Reviewing a minibinder against an FCP1 homology domain

This site on the FCP1 homology domain-containing protein from Cytophagales poses a problem of mixed chemistry. Its aromatic side chains, mostly on loops, lie among acidic and basic ones, so a binder has to cover the rings while accommodating charges of both signs. All structures and binding effects described here are computed, and experiments might show something different.

Target sequence: MKIAFDLDGTLVRESHDFPLENQVVHEHLSNENLREGTVGIWQQLREAGHELWVYTFSYRAIDRIEDLFRKYGLTIDGAINYQIHEETLRTSQSNFAGYWKYPPMFGFDLLIDNMEEIAREGKEYRFEVLWLKENDTDWGQKVLDRVYILNL

Starting binder, 91 residues: NPEVKRKEIQKKALRFAIKQLEDIIKHAELTEEEVKALEKFLEELKAALKGPKIDFKEILKKYEETIKDFPPDIKEALDFAVLRHLERAAQ

Predicted complex (target, then binder):
Amino acid sequence: MKIAFDLDGTLVRESHDFPLENQVVHEHLSNENLREGTVGIWQQLREAGHELWVYTFSYRAIDRIEDLFRKYGLTIDGAINYQIHEETLRTSQSNFAGYWKYPPMFGFDLLIDNMEEIAREGKEYRFEVLWLKENDTDWGQKVLDRVYILNL
Amino acid sequence: NPEVKRKEIQKKALRFAIKQLEDIIKHAELTEEEVKALEKFLEELKAALKGPKIDFKEILKKYEETIKDFPPDIKEALDFAVLRHLERAAQ
Repeated sequence: MKIAFDLDGTLVRESHDFPLENQVVHEHLSNENLREGTVGIWQQLREAGHELWVYTFSYRAIDRIEDLFRKYGLTIDGAINYQIHEETLRTSQSNFAGYWKYPPMFGFDLLIDNMEEIAREGKEYRFEVLWLKENDTDWGQKVLDRVYILNL
Repeated sequence: NPEVKRKEIQKKALRFAIKQLEDIIKHAELTEEEVKALEKFLEELKAALKGPKIDFKEILKKYEETIKDFPPDIKEALDFAVLRHLERAAQ
């Protein structure tokens, strides 16, 4: 599957101080930190043969996103930041009338995100969203369970 | 109620613009002068969100004044991240 992850409020702290990943390999690559459990989830999804992407409405440069994951010895298959999203939406002939993200435009099978509004648009415009609250202490298992169910 | 729904859409657009502006200030390569100008505008957006009525014409005017001397690539980023959402809300 091609799986996309949000950053702020999902893998990177925003409003809730969820525990941080401590498996740092290259401390100097980024001053940002990933959520506790990200390394384990990344390894399991990679072993299962999934593509792992970032889909963020952040202005972060793509190489800065890549360096954040490399800080923990992880790689991503690619990233969609806000500029790529808007340029693709503007030049596409998509009939998407929603306000937020549109995972099908990039061929994503699942978006993992903390915004309820995006999950509601997933139901309306028929794309798969796993809505994870920032304070969800079981988020990693919920990701694995959803990916397992969708991959049957 | 259409008036309540329109006000809610306008508040969502303003909150999103604030979030995107905060993100640009944090992650974009900006001069100290550019950061200070955007932080001033950010505080004006936050004040507008707390008020009883959002004056999008005044906000758009202040946006243009804030960025008028910015480099073209920074203006384009701000237009995508901020202006487009404010304009959608004003319609």

The binder meets the target mainly through helix 1 and helix 4. Each step makes substitutions in the working design, meaning the best binder so far. Target residues are always labelled as such, and all others belong to the binder.

Step 1. D23N and A28Q alter helix 1 and the loop after it. D23 hydrogen-bonds to target S58 and the backbone of target Y59, close to the like-charged target D8, while A28 rests on target Y59. Predicted binding is greatly reduced, and the binder has no reliable placement. Relieving the charge repulsion is apparently not enough, though either substitution could be responsible.

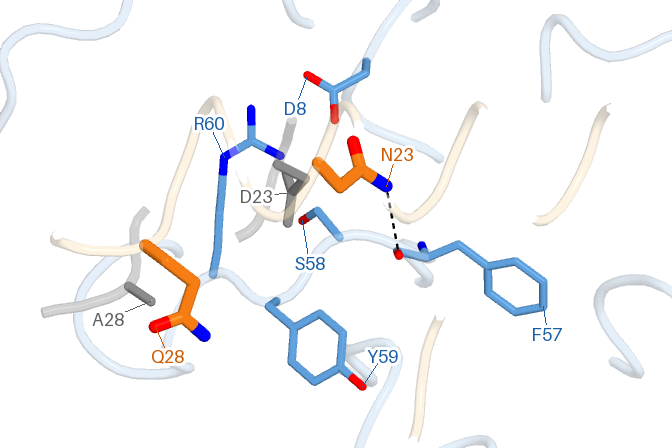
D23N and A28Q near target D8, S58 and Y59, with old side chains gray, new ones orange and target residues blue. Dashes in these pictures mark polar contacts in a single prediction; the text follows the consensus of the predictions, so the two can differ.

Step 2. A28V and A81N enlarge two alanines, the first against target Y59 and the second, on helix 4, against target Y82. The modelled interaction gets much weaker. No dependable complex emerges, so crowding at either tyrosine is only a guess.

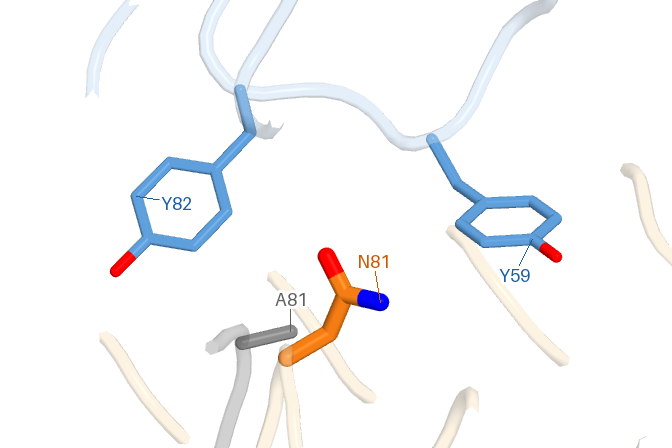
A81N beside target Y59 and Y82.

Step 3. A77E and H85R put charges on helix 4, where A77 touches target Y59 and H85 hydrogen-bonds to target Y82 and Y99. This variant is predicted to bind far more weakly, with uncertain geometry. Long charged side chains may be costly to bury among these rings.

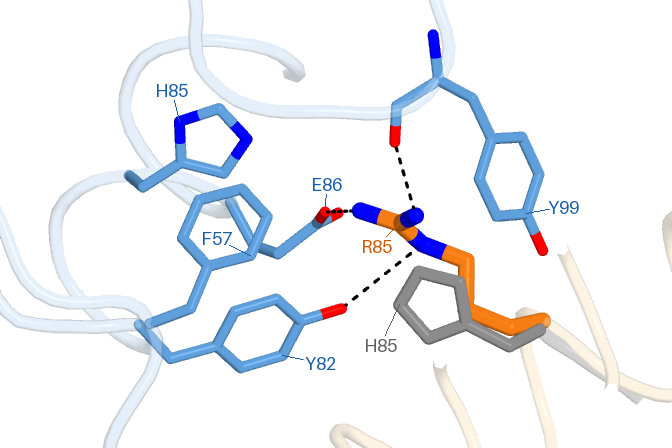
Binder H85R near target Y82, E86 and Y99.

Step 4. A13F and A81F add rings where A13, on helix 1, grazes target Y99 and A81 meets target Y82. Predicted binding is essentially unchanged, and neither is kept. F13 lies against target Y99 and W100, F81 against target S58 and Y82, and F80 gains packing on target Y82. The contacts do not explain why this brings no benefit.

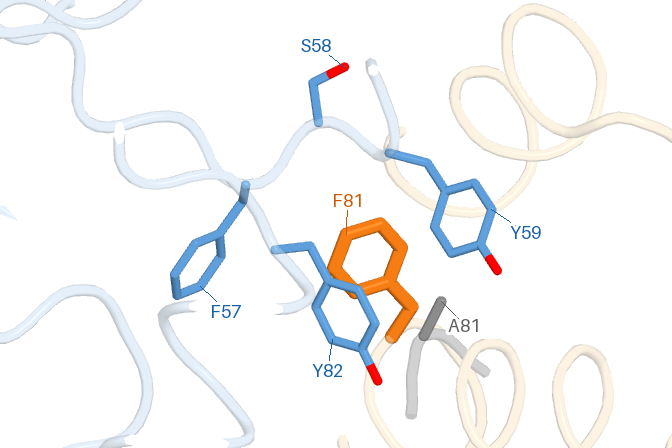
A81F with target F57, S58, Y59 and Y82.

Step 5. Q20I is paired with D23N on helix 1. Q20 hydrogen-bonds to the backbone of target F57, and D23 to target S58 and Y59. Predicted binding is sharply reduced, leaving no trustworthy arrangement. Isoleucine cannot make the glutamine's hydrogen bond, but D23N, shared with step 1, is also a suspect.

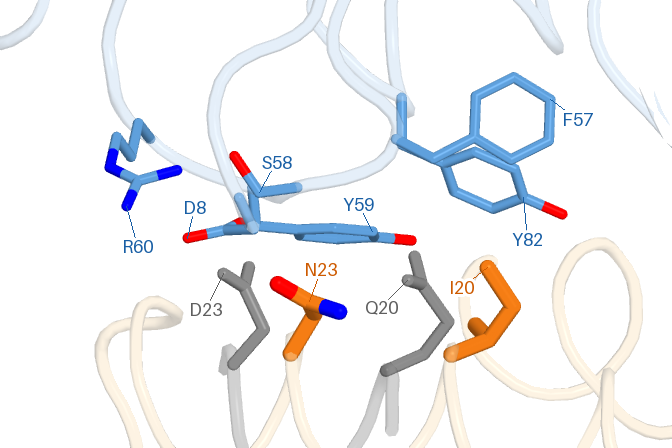
Q20I and D23N along target F57, S58 and Y59.

Step 6. H27D and R88H replace a helix 1 histidine lying on target R60 and a helix 4 arginine lying on target Y99. The modelled interaction becomes far weaker, and the docking is unresolved. An acid near target R60 looks complementary, but may not repay the packing lost at either position.

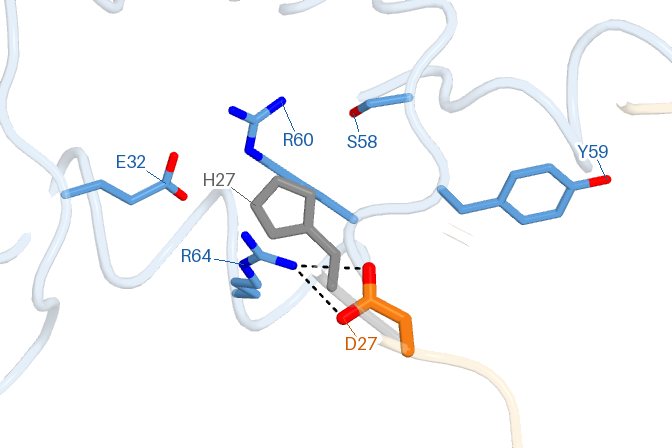
H27D near target E32, R60 and R64.

Step 7. A81S and R84K are conservative substitutions on helix 4, where A81 touches target Y82 and R84 forms a salt bridge with target E86. Predicted binding stays about the same, so the starting binder remains the working design. S81 and K84 preserve those contacts, which probably explains the tolerance.

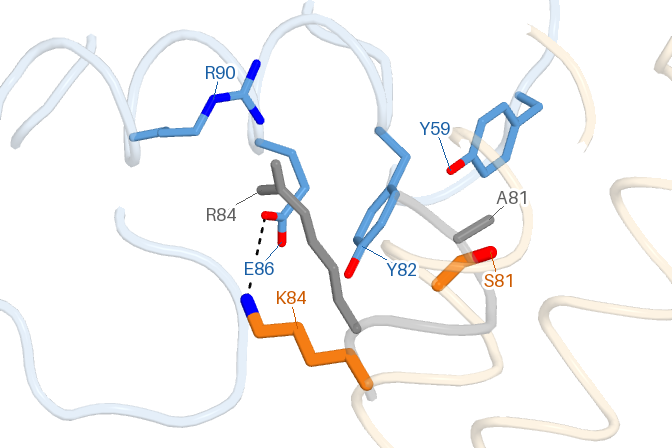
A81S and R84K facing target Y82, E86 and R90.

Step 8. K19R and D23Q lengthen two helix 1 side chains. K19 pairs with target E14, and D23 holds the loop at target S58 and Y59. The result is predicted to bind much more weakly and cannot be placed with confidence. Either longer residue might overshoot a closely spaced polar partner.

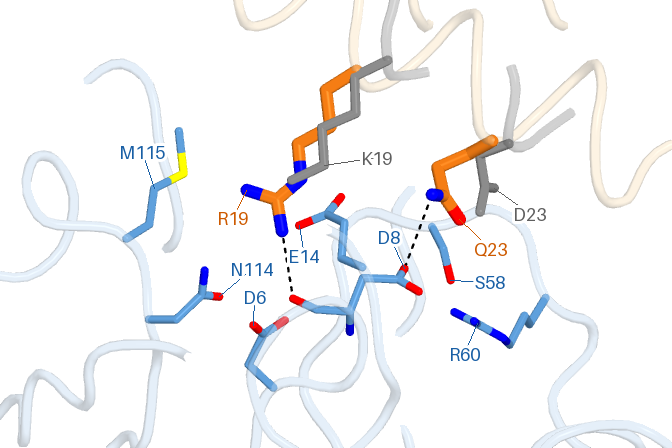
K19R and D23Q near target D8, E14 and S58.

Step 9. H27F and H85Q replace the histidine on target R60 and the one hydrogen-bonded to target Y82 and Y99. Predicted binding is improved, and both enter the working design. F27 spreads across target R60 and R64, while Q85 only brushes target Y99. A nonpolar ring suits the flat charged ends and aliphatic stems of arginines, making F27 a plausible contributor, although its effect is not isolated.

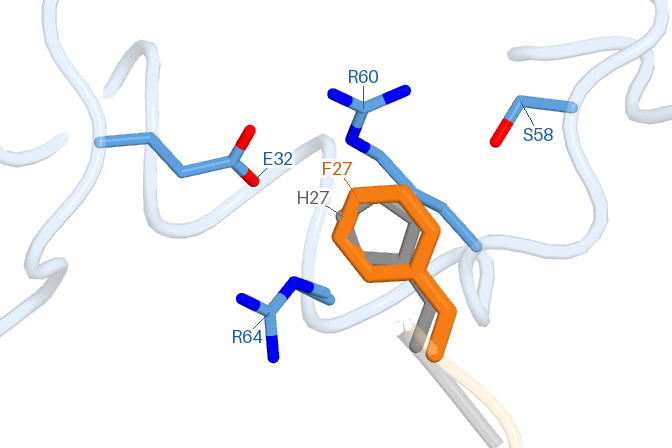
H27F with target E32, R60 and R64.

Step 10. D23H and F27W add bulk where D23 bonds to target S58 and Y59 and F27 covers target R60 and R64. The modelled interaction weakens greatly, with no clear binding mode. One or both rings may be too large for the space.

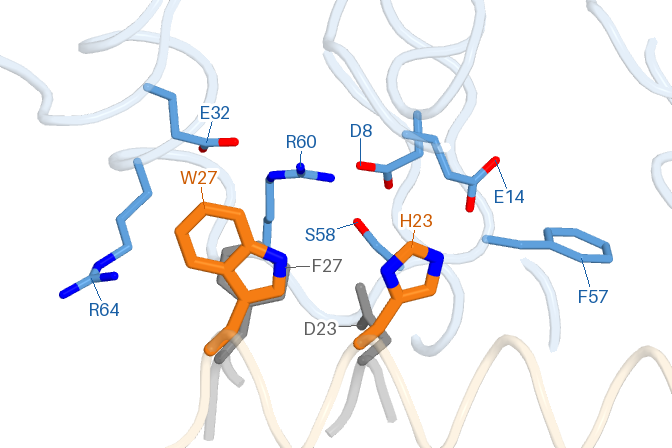
D23H and F27W near target D8, S58, R60 and R64.

Step 11. F80R and R84L move a positive charge along helix 4. F80 leans on target Y82 and E86, while R84 has no persistent partner in this working design. Predicted binding is about unchanged, and the pair is set aside. R80 touches target E86 and bonds through its backbone to target Y82, but approaches the like-charged target R90. L84 hardly reaches target E86, and K12 loses contact with target E117. Gains and losses may cancel.

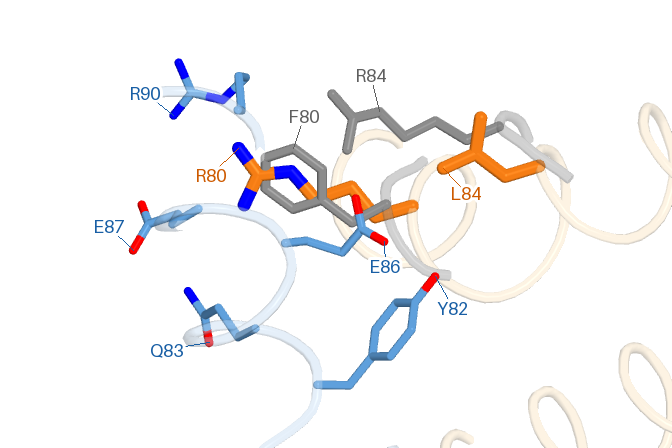
F80R and R84L opposite target Y82, E86 and R90.

Step 12. F80M and A81G replace neighbours that both touch target Y82, with F80 also on target E86. The modelled interaction gets stronger, and both are carried forward. M80 lies along target Y82, Q83 and E86, and the backbones of G81 and A77 hydrogen-bond to target Y59. Q20 gains contact with that tyrosine as A28 loses it, and K12 reaches target W100. A flexible side chain beside a glycine may let the helix settle closer.

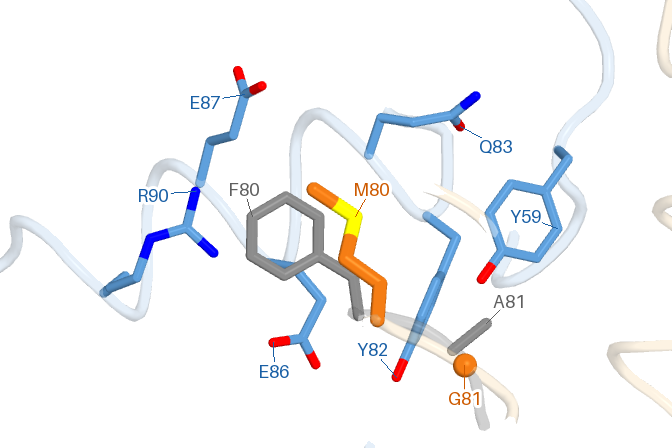
F80M and A81G with target Y59, Y82, Q83 and E86.

Step 13. K12H and R84E remove two positive charges. K12, on helix 1, lies on target Y99 and W100, while R84 now bridges to target E86 near target R90. Predicted binding is reduced. H12 retains only target W100, and E84 pairs with target R90 but sits near the like-charged target E86. Since one repulsion replaces another, lost packing at position 12 may matter, but the effects cannot be separated.

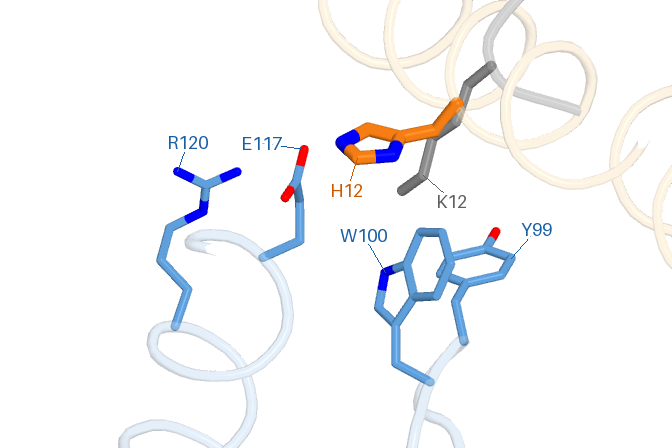
K12H beside target Y99 and W100.

Step 14. F27D replaces the ring now touching target E32, R60 and R64, and E76K reverses a helix 4 charge with no lasting target contact. The variant is predicted to bind far more weakly and finds no settled position. Aspartate at 27 also features in step 6, suggesting that an acid cannot stand in for a ring.

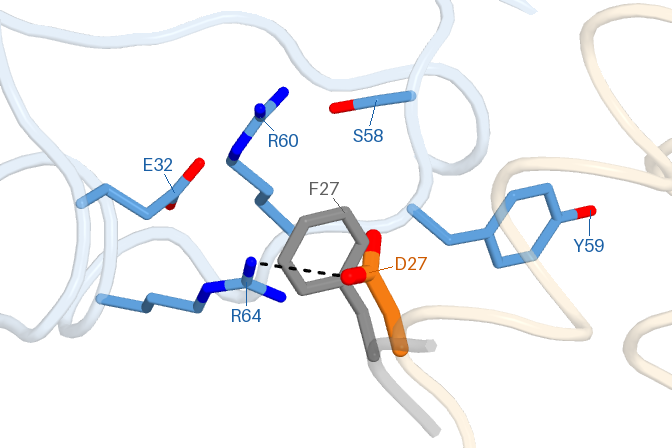
F27D among target E32, R60 and R64.

Step 15. K12M and F27E alter the lysine on target Y99 and W100 and the ring on target E32, R60 and R64. Again predicted binding is greatly reduced, and the contacts are too uncertain to read. A longer acid seems no more suitable, perhaps because target E32 is close, though K12M may contribute.

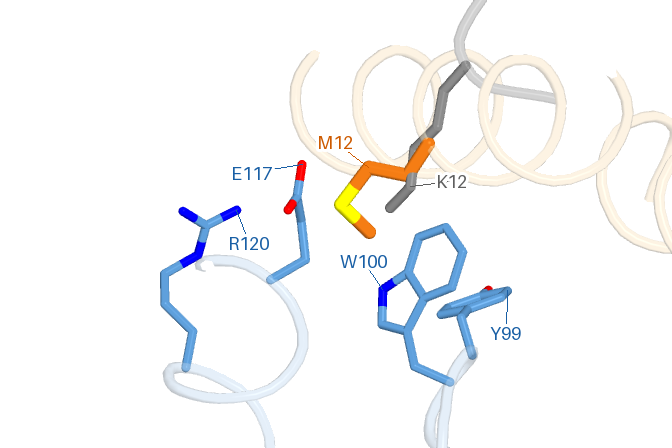
K12M near target Y99, W100, E117 and R120.

Step 16. F27N puts a neutral amide in place of the ring on target E32, R60 and R64, while V35K changes a helix 2 residue without a regular target partner. The modelled interaction gets much weaker, with no well-defined complex. This points to lost ring packing as well as charge at position 27, although V35K could disturb the binder's own fold.

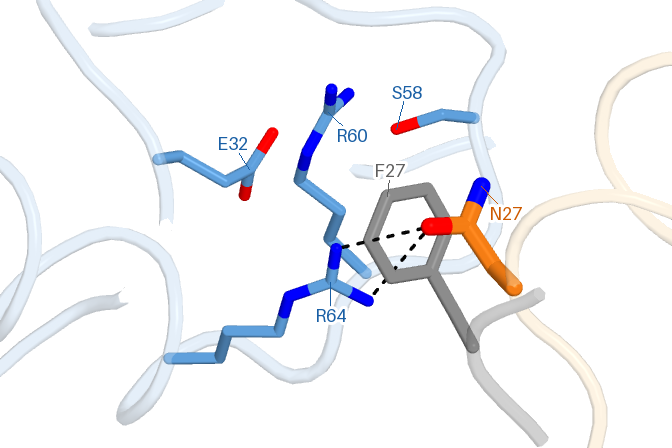
F27N facing target E32, R60 and R64.

Step 17. F16M and D23S trim helix 1. F16 sits among target F57, Y82, Y99 and W100, and D23 bonds to target S58 and Y59 near target D8. This binder is predicted to bind more tightly and becomes the working design. M16 keeps target F57 and W100, while S23 touches target S58 and retains the bond to the backbone of target Y59 without the charge repulsion. K12 gains a salt bridge to target E121 and a hydrogen bond to the backbone of target G98, and R15 meets target W100. The contacts that Q20, A77 and G81 gained with target Y59 in step 12 disappear. Together, the smaller residues may let helix 1 reseat.

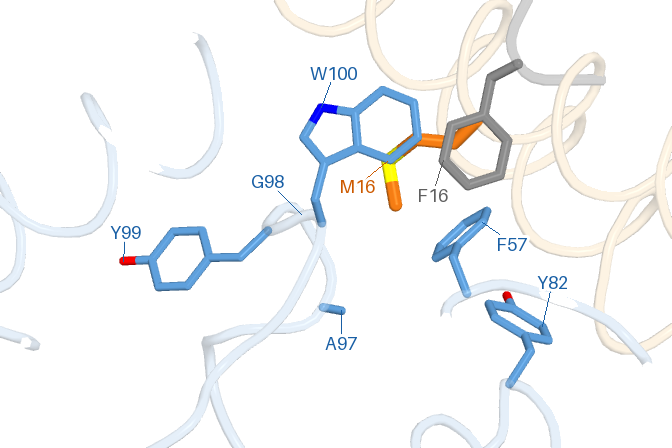
F16M among target F57, Y82, Y99 and W100.

Step 18. M16F and R84L restore the ring where M16 touches target F57 and W100, and remove the salt bridge from R84 to target E86. Predicted binding is greatly reduced, and neither is kept. F16 regains target Y82, and Q20 and A77 recover their lost contacts with target Y59. However, the new K12 and R15 contacts vanish, and L84 only skims target E86. Because R84L is tolerated in step 11, the ring may be displacing helix 1, but R84 had no salt bridge to lose in that step.

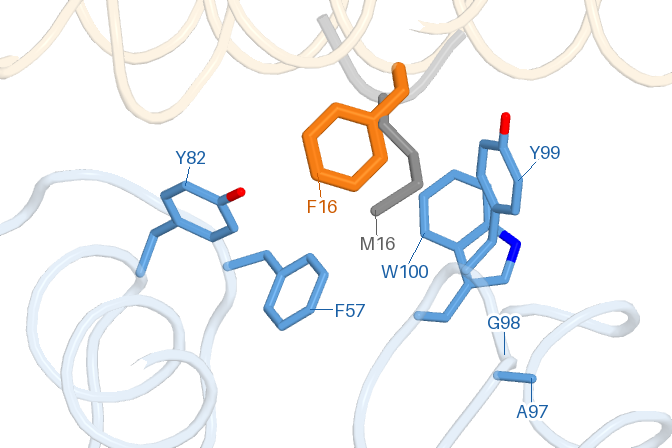
M16F with target F57, Y82, Y99 and W100.

The best design is the one from step 17, which carries F16M, D23S, H27F, F80M, A81G and H85Q and is predicted to bind far more tightly than the start, with a confidently modelled interface.

Final sequence: NPEVKRKEIQKKALRMAIKQLESIIKFAELTEEEVKALEKFLEELKAALKGPKIDFKEILKKYEETIKDFPPDIKEALDMGVLRQLERAAQ

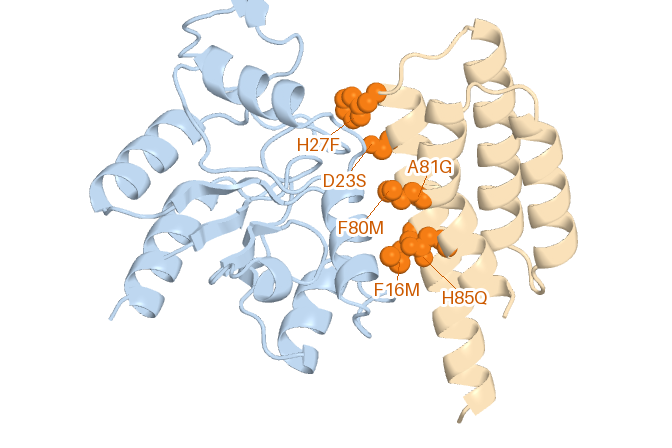
The final complex, with the target pale blue, the binder pale orange and side chains that differ from the start as orange spheres.

On helix 1, the predictions favor phenylalanine at 27 against target E32, R60 and R64, a small neutral hydrogen-bonding residue at 23 against target S58 and Y59, and a flexible hydrophobic residue at 16 against target F57 and W100. K12, R15 and K19 suit the site's mixed chemistry, since each touches target W100 while pairing with a glutamate, target E121, E117 and E14 respectively. I24, A28 and A77 supply compact nonpolar surfaces for target Y59.

On helix 4, the predictions favor methionine at 80 with glycine at 81, although 81 also tolerates serine and phenylalanine. The best design keeps a positive residue at 84 for target E86, with Q85 hydrogen-bonding to target Y82 and R88 to the backbone of target A97. The predictions argue against acids, asparagine or tryptophan at 27, against asparagine, glutamine or histidine at 23, and against adding aromatic bulk merely to gain contacts. Because every substitution is tested with a partner, preferences that recur across steps deserve the most weight.